# Mutations at the interface of a nanobody with a MerR family transcriptional regulator

The target was a bacterial MerR family transcriptional regulator.

Target sequence, possibly a single domain of the protein: MKTIDLQAFLLDSRIERVVLERWIARRWVLSIDDDGQPVLTDADAARACFIRDLTRDFGVNDEGIDLVLHLVDQLHGLRRMLADVRVQLDTVSPGQRDSTG

Starting nanobody, numbered sequentially along the chain: QVQLQESGGGLVQSGGSLRLSCAASRNISDFLKMGWYRQAPGNQRELVASILAGGSTKYVDSVKGRFTISRDIAENTVYLQMNSLNPEDTAVYYCKGTGFGDGGLVDYWGKGTQVTVSS

In silico complex, binder last:
Amino acid sequence: MKTIDLQAFLLDSRIERVVLERWIARRWVLSIDDDGQPVLTDADAARACFIRDLTRDFGVNDEGIDLVLHLVDQLHGLRRMLADVRVQLDTVSPGQRDSTG
Amino acid sequence: QVQLQESGGGLVQSGGSLRLSCAASRNISDFLKMGWYRQAPGNQRELVASILAGGSTKYVDSVKGRFTISRDIAENTVYLQMNSLNPEDTAVYYCKGTGFGDGGLVDYWGKGTQVTVSS
């Protein structure tokens, strides 16, 4: 788990602190609370930047962001599930796939 | 392990054209967003052009009408056609893709390609 420097991130991304806190409250950005300060991972930072880009550059409204993030999360979950299935196939029957073709 | 490789940079005279390519090691349709950024000496890295997975594009005002971002899904490549170049376009140009990693979204960056426009 790689946590980021929050103040450096906000400066570099040009995301206002109050905006990020609103996104966390809306569950758009996942955050671990540490003594009243949000703790973001590099994945959380990439997600926050993606939300910024959609709103600032492409004019997506709040309802659209909510839907997009829901779909992104479903896609991520499906990608993880597929990866787990492939690992299970490799560990259970690596040679049997060659014979059944 | 995603890799982005830029090519097509170089030295060009003012008014000339270059076409940058960004080859990806995986299917570019898996990226939610791809784009080109540039960084001139002493400046912050800035967006030049981006393209969403659905095809919508955005350009910074200074390149509008001169630069075109496009992609070829079959070749796993994103392009930046740069026309009417001027010395202010001199920078290292980076390809970026926003996709999925182990813990969620990841921003992937290429190593950059130098574009130098002489007067």
């Amino acid at each position: 788990m790689k946590t980021i420097d929050l103040q450096a991130f906000l400066l570099d991304s040009r995301i206002e602190r109050v905006v990020l806190e609103r996104w966390i409250a809306r569950r758009w950005v996942l955050s671990i609370d540490d003594d009243g300060q949000p703790v973001l991972t590099d994945a959380d930072a990439a997600r926050a930047c993606f939300i910024r880009d959609l709103t600032r550059d492409f004019g997506v409204n709040d309802e659209g962001i909510d839907l997009v993030l829901h779909l992104v999360d479903q896609l991520h979950g499906l990608r993880r599930m597929l990866a787990d299935v492939r690992v299970q196939l490799d560990t259970v029957s690596p040679g049997q796939r060659d014979s059944t073709g | 392990q995603v890799q982005l490789q830029e090519s097509g940079g170089g030295l060009v005279q003012s008014g000339g054209s270059l076409r940058l390519s960004c080859a990806a090691s995986r299917n570019i349709s898996d990226f939610l967003k791809m784009g080109w950024y540039r960084q001139a000496p002493g400046n912050q890295r800035e967006l030049v052009a981006s393209i969403l997975a659905g095809g919508s594009t955005k350009y910074v005002d200074s390149v509008k009408g001169r630069f075109t971002i496009s992609r070829d899904i079959a070749e796993n490549t994103v392009y930046l056609q740069m026309n009417s170049l001027n010395p202010e376009d001199t920078a290292v140009y980076y390809c970026k893709g926003t996709g999925f990693g182990d813990g969620g979204l990841v921003d992937y960056w290429g190593k950059g390609t130098q574009v130098t426009v002489s007067s």

All structures and mutational effects described here were predicted by computation, and none was measured in an experiment.

## CDR3 and CDR2 contacts

In trial 1, Gly104Arg in the nanobody's CDR3 was predicted to be very harmful. The glycine had only grazed target Ala43 and His76, and with arginine in its place the complex could not be modelled reliably. A long, charged side chain may not have fitted there, or the loop may have needed the backbone freedom of glycine.

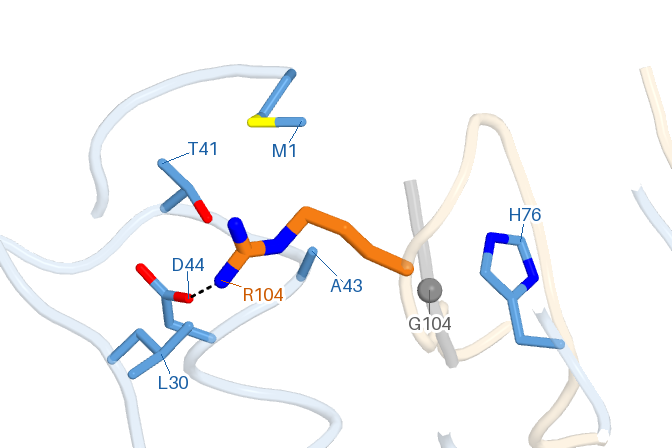
Gly104Arg, with the old residue in gray, the new side chain in orange and target residues, including Ala43, Asp44 and His76, in blue. Here and below, any dashes link polar atoms that lie close in one sampled model; the text counts only contacts that most of the models share.

Trial 2 tested Leu52Gly in CDR2, and the variant was predicted to bind far more weakly than the starting design. Leu52 had rested against target Leu54 and Phe58, a hydrophobic patch on a helix. No dependable binding mode emerged without it, which suggested that covering this patch helped to anchor the nanobody.

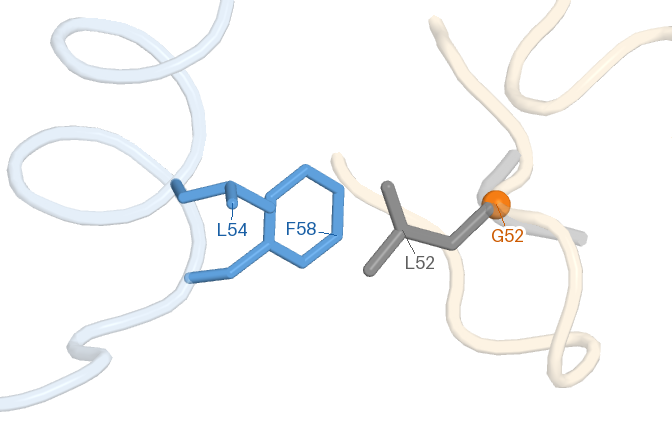
Leu52Gly beside target Leu54 and Phe58, with the variant superimposed on the earlier design's pose.

Phe100Val in CDR3, the mutation in trial 3, was predicted to weaken binding greatly. The phenyl ring had lain across target Val72, Leu75, His76 and Arg79, whereas the valine variant could not be placed with confidence. Valine is also hydrophobic, but was probably too short to span these neighbouring helical turns. The starting design remained the best design so far.

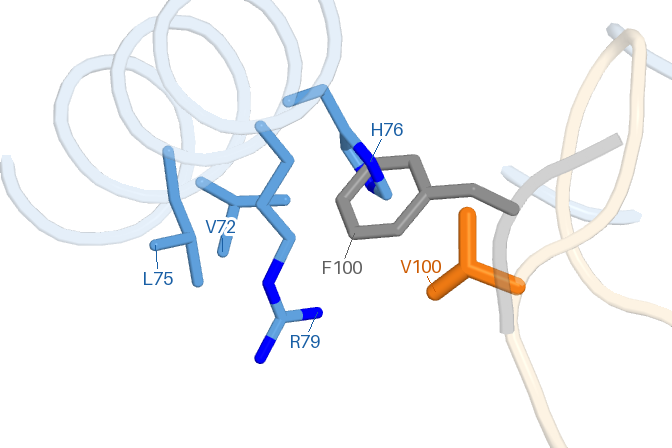
Phe100Val with target Val72, Leu75, His76 and Arg79.

## CDR1 opposite target Asp53

Trial 4 introduced Lys33Gln in CDR1, giving a design predicted to bind much more tightly. The lysine had packed against target Asp53 and formed a salt bridge with it. Glutamine kept the packing and made a hydrogen bond instead. A charged group pays heavily for losing its surrounding water at an interface, so a neutral amide may have engaged the aspartate at lower cost. Lys33Gln was carried forward.

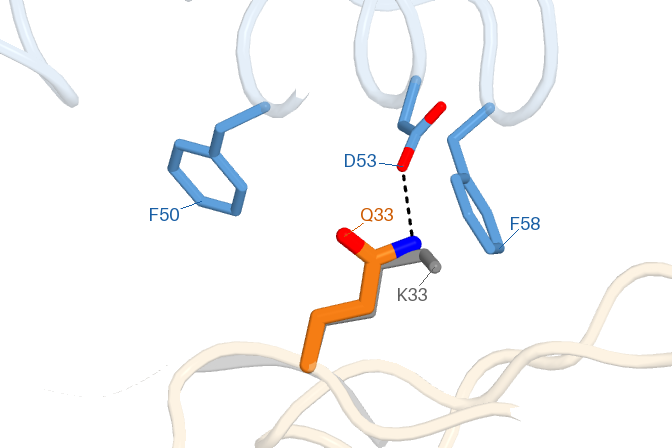
Lys33Gln with target Phe50, Asp53 and Phe58.

In trial 5, Gln33Arg was predicted to be strongly harmful relative to this new design. Arginine replaced the hydrogen bond to target Asp53 with a salt bridge, and another salt bridge appeared between binder Asp30 and target Arg79. These apparently favorable contacts did not explain the loss. Since both lysine and arginine fared much worse than glutamine, however, the position seemed poorly suited to a long, positively charged side chain. Gln33 was retained.

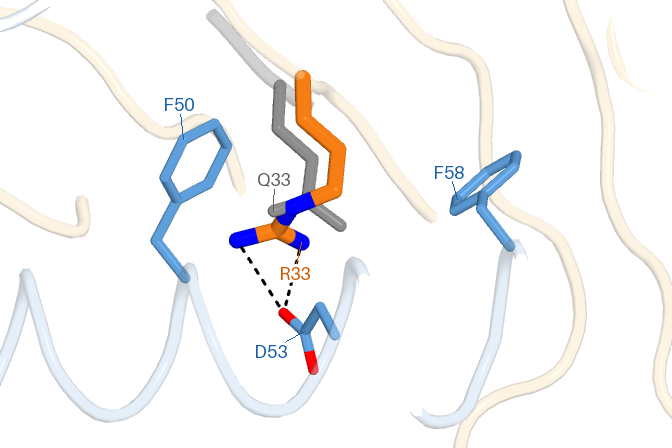
Gln33Arg with target Phe50, Asp53 and Phe58.

## The loops facing target His76 and Phe58

Trial 6 placed Gly101Tyr in CDR3, and predicted binding was much weaker than for the best design so far. Like the glycine before it, the tyrosine made only glancing contact with target His76, so the contacts offered no explanation. One possibility was that glycine allowed a loop conformation that positioned the adjacent binder residue Phe100.

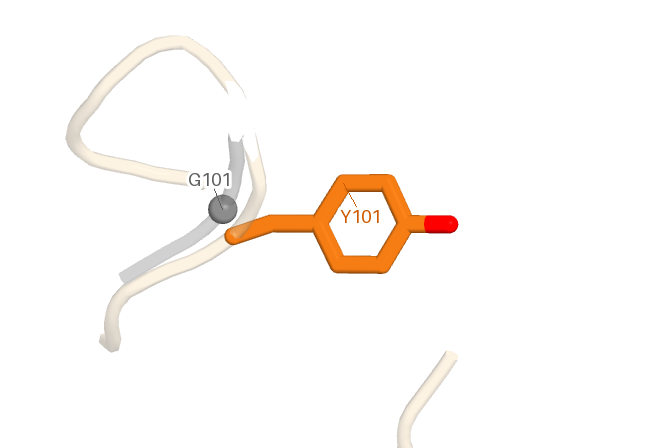
Gly101Tyr, with no target residue near enough to be shown.

Leu52Glu in CDR2 was predicted in trial 7 to be highly harmful. Leucine had covered target Leu54 and Phe58, but the glutamate variant had no well-defined position on the target. Glutamate is of broadly similar size, so the likely difficulty was its carboxylate, which would find no polar partner in those side chains.

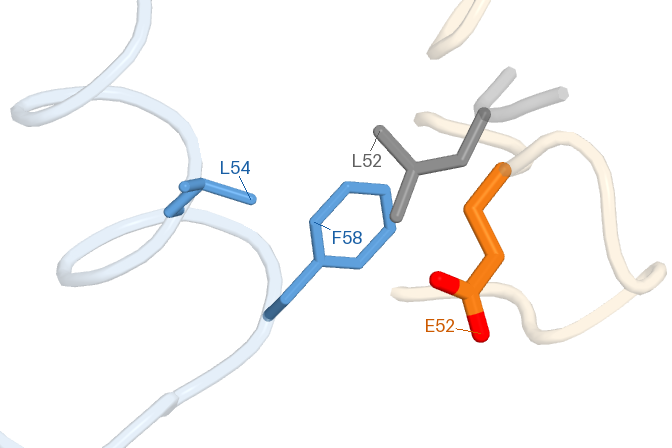
Leu52Glu with target Leu54 and Phe58.

Trial 8 combined Leu52Ile/Lys58Pro in CDR2, and the double mutant was predicted to bind far more weakly. Isoleucine still met target Phe58 but lost the leucine's packing against Leu54. Proline lay against target Asp57 and Phe58, as the lysine had. Branching close to the backbone may have spoiled the fit at position 52, and proline may have strained the backbone at position 58, but the effects could not be separated.

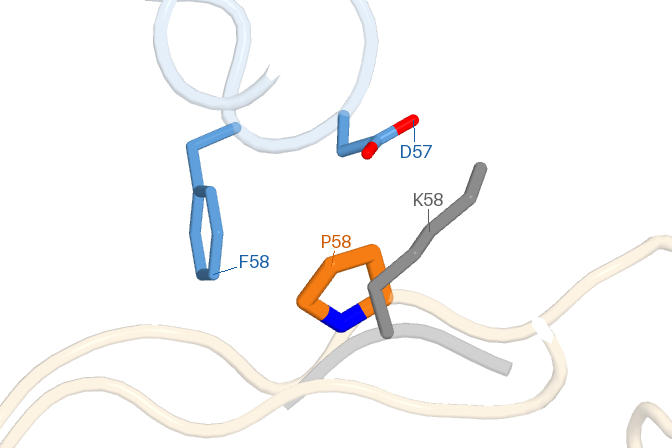
Lys58Pro with target Asp57 and Phe58.

For Lys58Ser/Phe100Pro in trial 9, the prediction was weaker binding. In CDR2, serine preserved the packing against target Asp57 and Phe58 and added a hydrogen bond to the Asp57 backbone. In CDR3, proline packed only against target Arg79, giving up the ring's contacts with Val72, Leu75 and His76. The lost surface plausibly outweighed the new hydrogen bond, although neither mutation was tested alone.

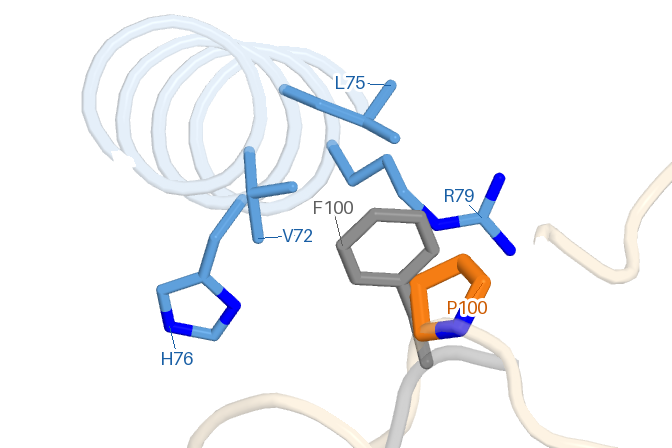
Phe100Pro with target Val72, Leu75, His76 and Arg79.

In trial 10, Thr57Asn/Val106Tyr was predicted to be harmless, leaving binding about the same. Binder position 57 in CDR2 only brushed target Phe58 with either side chain. In CDR3, the valine had scarcely reached target Ala46, whereas tyrosine packed against Asp42 and Ala43. The backbone of binder Gly104 also gained a hydrogen bond to target His76. The added contacts thus brought no clear predicted benefit, and the pair was not carried forward.

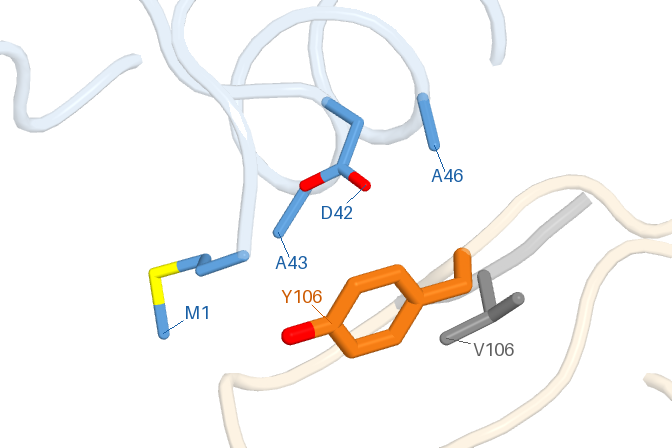
Val106Tyr with target Met1, Asp42, Ala43 and Ala46.

Trial 11 tested Leu52Val/Leu105Ile, which was predicted to be very harmful. Valine in CDR2, like isoleucine earlier, kept contact with target Phe58 but not Leu54. In CDR3, Ile105 retained the leucine's contacts with target Phe50 and Val72 and extended to Ala46 and Arg47, while binder Asp107 lost its packing against Ala46. The recurring loss of the Leu54 contact pointed to a need for leucine's shape at position 52, though a cost from Leu105Ile could not be excluded.

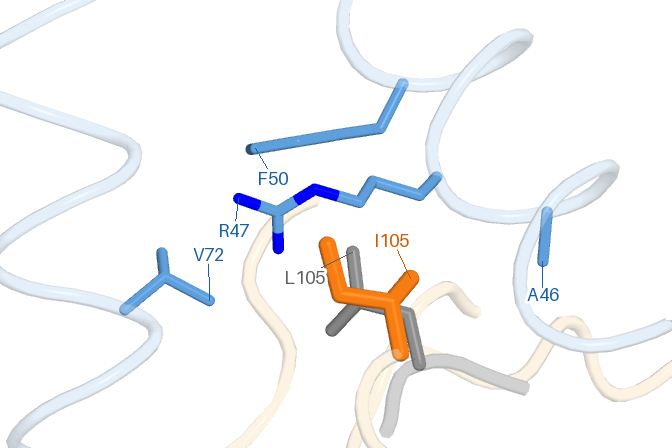
Leu105Ile with target Ala46, Arg47, Phe50 and Val72.

With Thr57Pro/Phe100Asn in trial 12, the nanobody was predicted to bind much more weakly. Proline, like threonine, hardly met target Phe58, but the neighbouring binder residue Ser56 lost its packing against that ring. Asn100 only skimmed target Val72, Leu75, His76 and Arg79, where phenylalanine had packed. A disturbed CDR2, a small polar residue in place of the CDR3 ring, or both could have been responsible. The best design so far still carried only Lys33Gln.

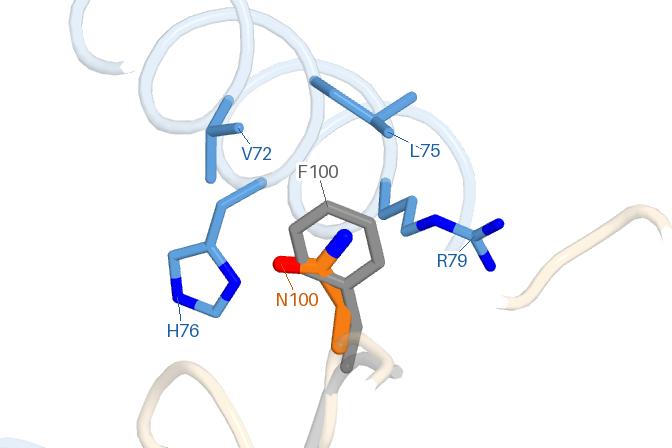
Phe100Asn with target Val72, Leu75, His76 and Arg79.

## Contacts across the CDRs

Trial 13 paired Gln33Gly/Gly104Phe, in CDR1 and CDR3, and a large loss of binding was predicted. Glycine removed the side chain that had packed against and hydrogen-bonded to target Asp53, while phenylalanine added bulk where Gly104 had lightly touched target Ala43 and His76. The resulting complex was too uncertain for its contacts to be interpreted, and either mutation might have been the cause.

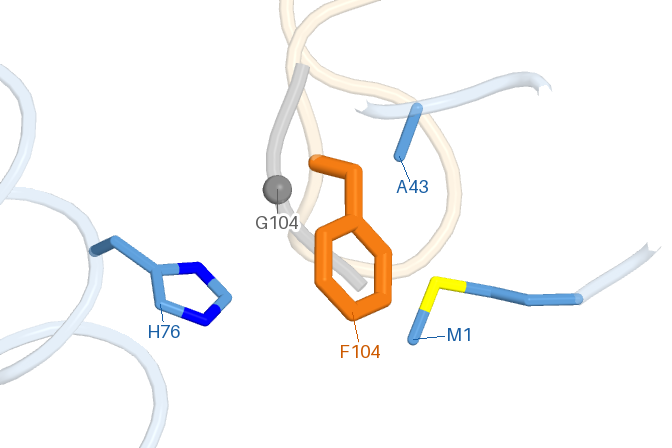
Gly104Phe with target Met1, Ala43 and His76.

In trial 14, Phe100Lys in CDR3 was predicted to be severely harmful. With the ring gone from target Val72, Leu75, His76 and Arg79, no reliable arrangement of the two proteins was found. Lysine has length but lacks a broad, flat face, and its positive charge may also have been repelled by Arg79.

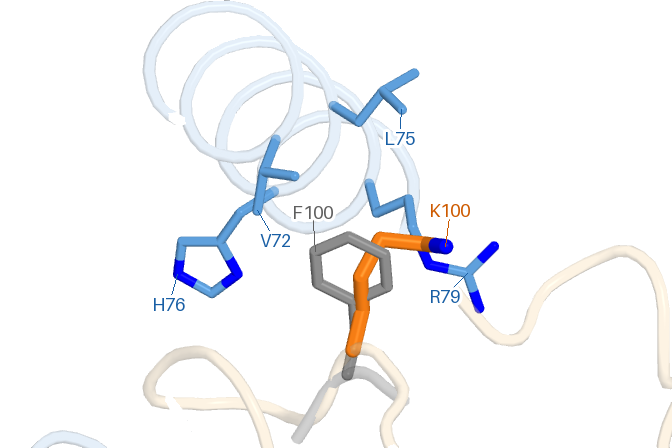
Phe100Lys with target Val72, Leu75, His76 and Arg79.

The Leu52Tyr variant of trial 15 was predicted to bind far more weakly. Leucine had fitted against target Leu54 and Phe58, whereas tyrosine at this CDR2 position left the binding mode unresolved. The ring may have been too bulky. Together with the smaller, charged and differently branched replacements, this suggested a site selective for both shape and hydrophobicity.

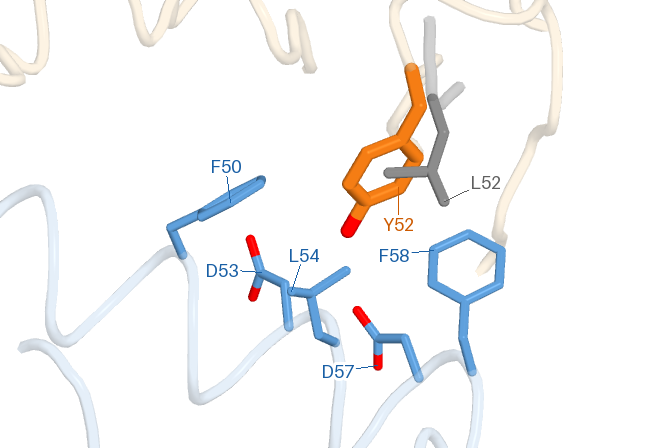
Leu52Tyr with target Phe50, Asp53, Leu54, Asp57 and Phe58.

Trial 16 introduced Lys58Tyr/Asp107Thr, which was predicted to be helpful. In CDR2, tyrosine packed against target Asp57 and Phe58, the same partners as the lysine. In CDR3, threonine made only marginal contact with target Ala46, against which the aspartate had packed. An aromatic ring may have complemented Phe58 better than a flexible lysine, or removing the charge at position 107 may have helped, but the contacts did not settle which mattered. Both mutations joined Lys33Gln in the best design so far.

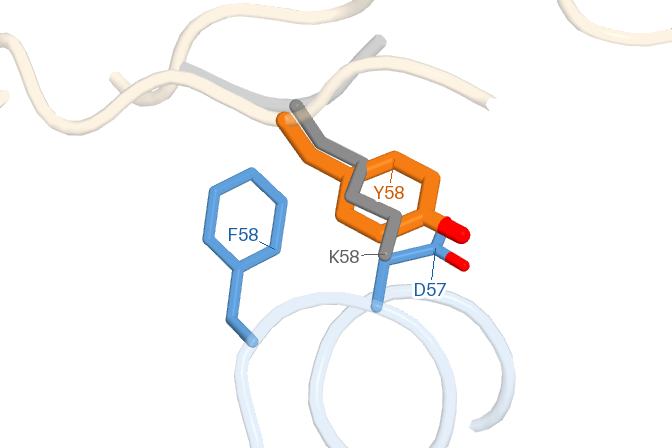
Lys58Tyr with target Asp57 and Phe58.

In trial 17, Phe100Leu/Gly104Glu in CDR3 was predicted to make that design bind much more weakly. Leucine kept the ring's contacts with target Leu75, His76 and Arg79 but lost Val72. Glutamate packed against target Ala43, which the glycine had only grazed. Incomplete coverage of the helix and a side chain at position 104 were both plausible liabilities in light of earlier trials, and neither mutation was kept.

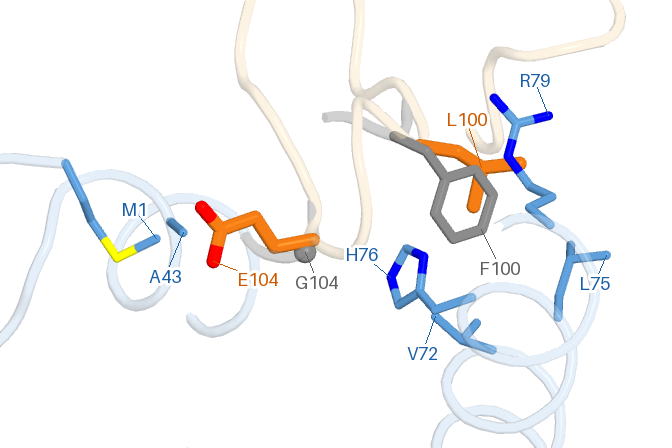
Phe100Leu/Gly104Glu with target residues including Ala43, Val72, Leu75, His76 and Arg79.

## The interface as a whole

The best design overall carried Lys33Gln/Lys58Tyr/Asp107Thr. It was predicted to bind much more tightly than the starting nanobody, and its interface was modelled with confidence.

Final sequence: QVQLQESGGGLVQSGGSLRLSCAASRNISDFLQMGWYRQAPGNQRELVASILAGGSTYYVDSVKGRFTISRDIAENTVYLQMNSLNPEDTAVYYCKGTGFGDGGLVTYWGKGTQVTVSS

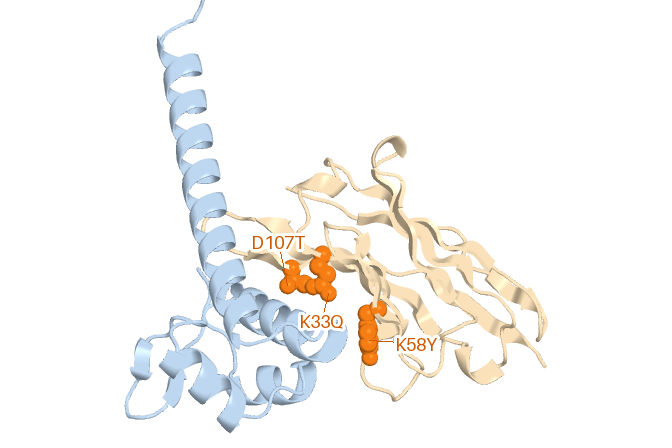
The whole final complex, with the target in pale blue, the nanobody in pale orange and the side chains that differ from the start as orange spheres.

Several unmutated residues supported the final model. Binder Leu32 and Leu105 both lay against target Phe50 and Val72, with Leu105 also reaching Arg47, and the backbone of binder Asp102 formed a hydrogen bond to target Arg80. In the nanobody framework, Gln44 hydrogen-bonded to target Arg14 and to the backbone of Leu11 and Asp12. Binder Lys96 formed a salt bridge with target Asp53, although it remained near the like charge of target Arg52.

Overall, the predictions favored a binder that covered the hydrophobic patches on the target's helices with closely matched side chains. The clearest preferences were for phenylalanine at binder position 100, spanning target Val72, Leu75, His76 and Arg79, and for leucine at position 52, bridging target Leu54 and Phe58. Opposite target Asp53, they favored a neutral, hydrogen-bonding glutamine at position 33. Tyrosine at position 58, against target Asp57 and Phe58, was favored in combination with threonine at 107. The predictions argued against lysine or arginine at position 33 despite the salt bridge, against bulky replacements for Gly101 or Gly104, and against smaller or polar residues in place of Phe100. At position 52, they disfavored every design tried that changed the size, branching or charge of the leucine.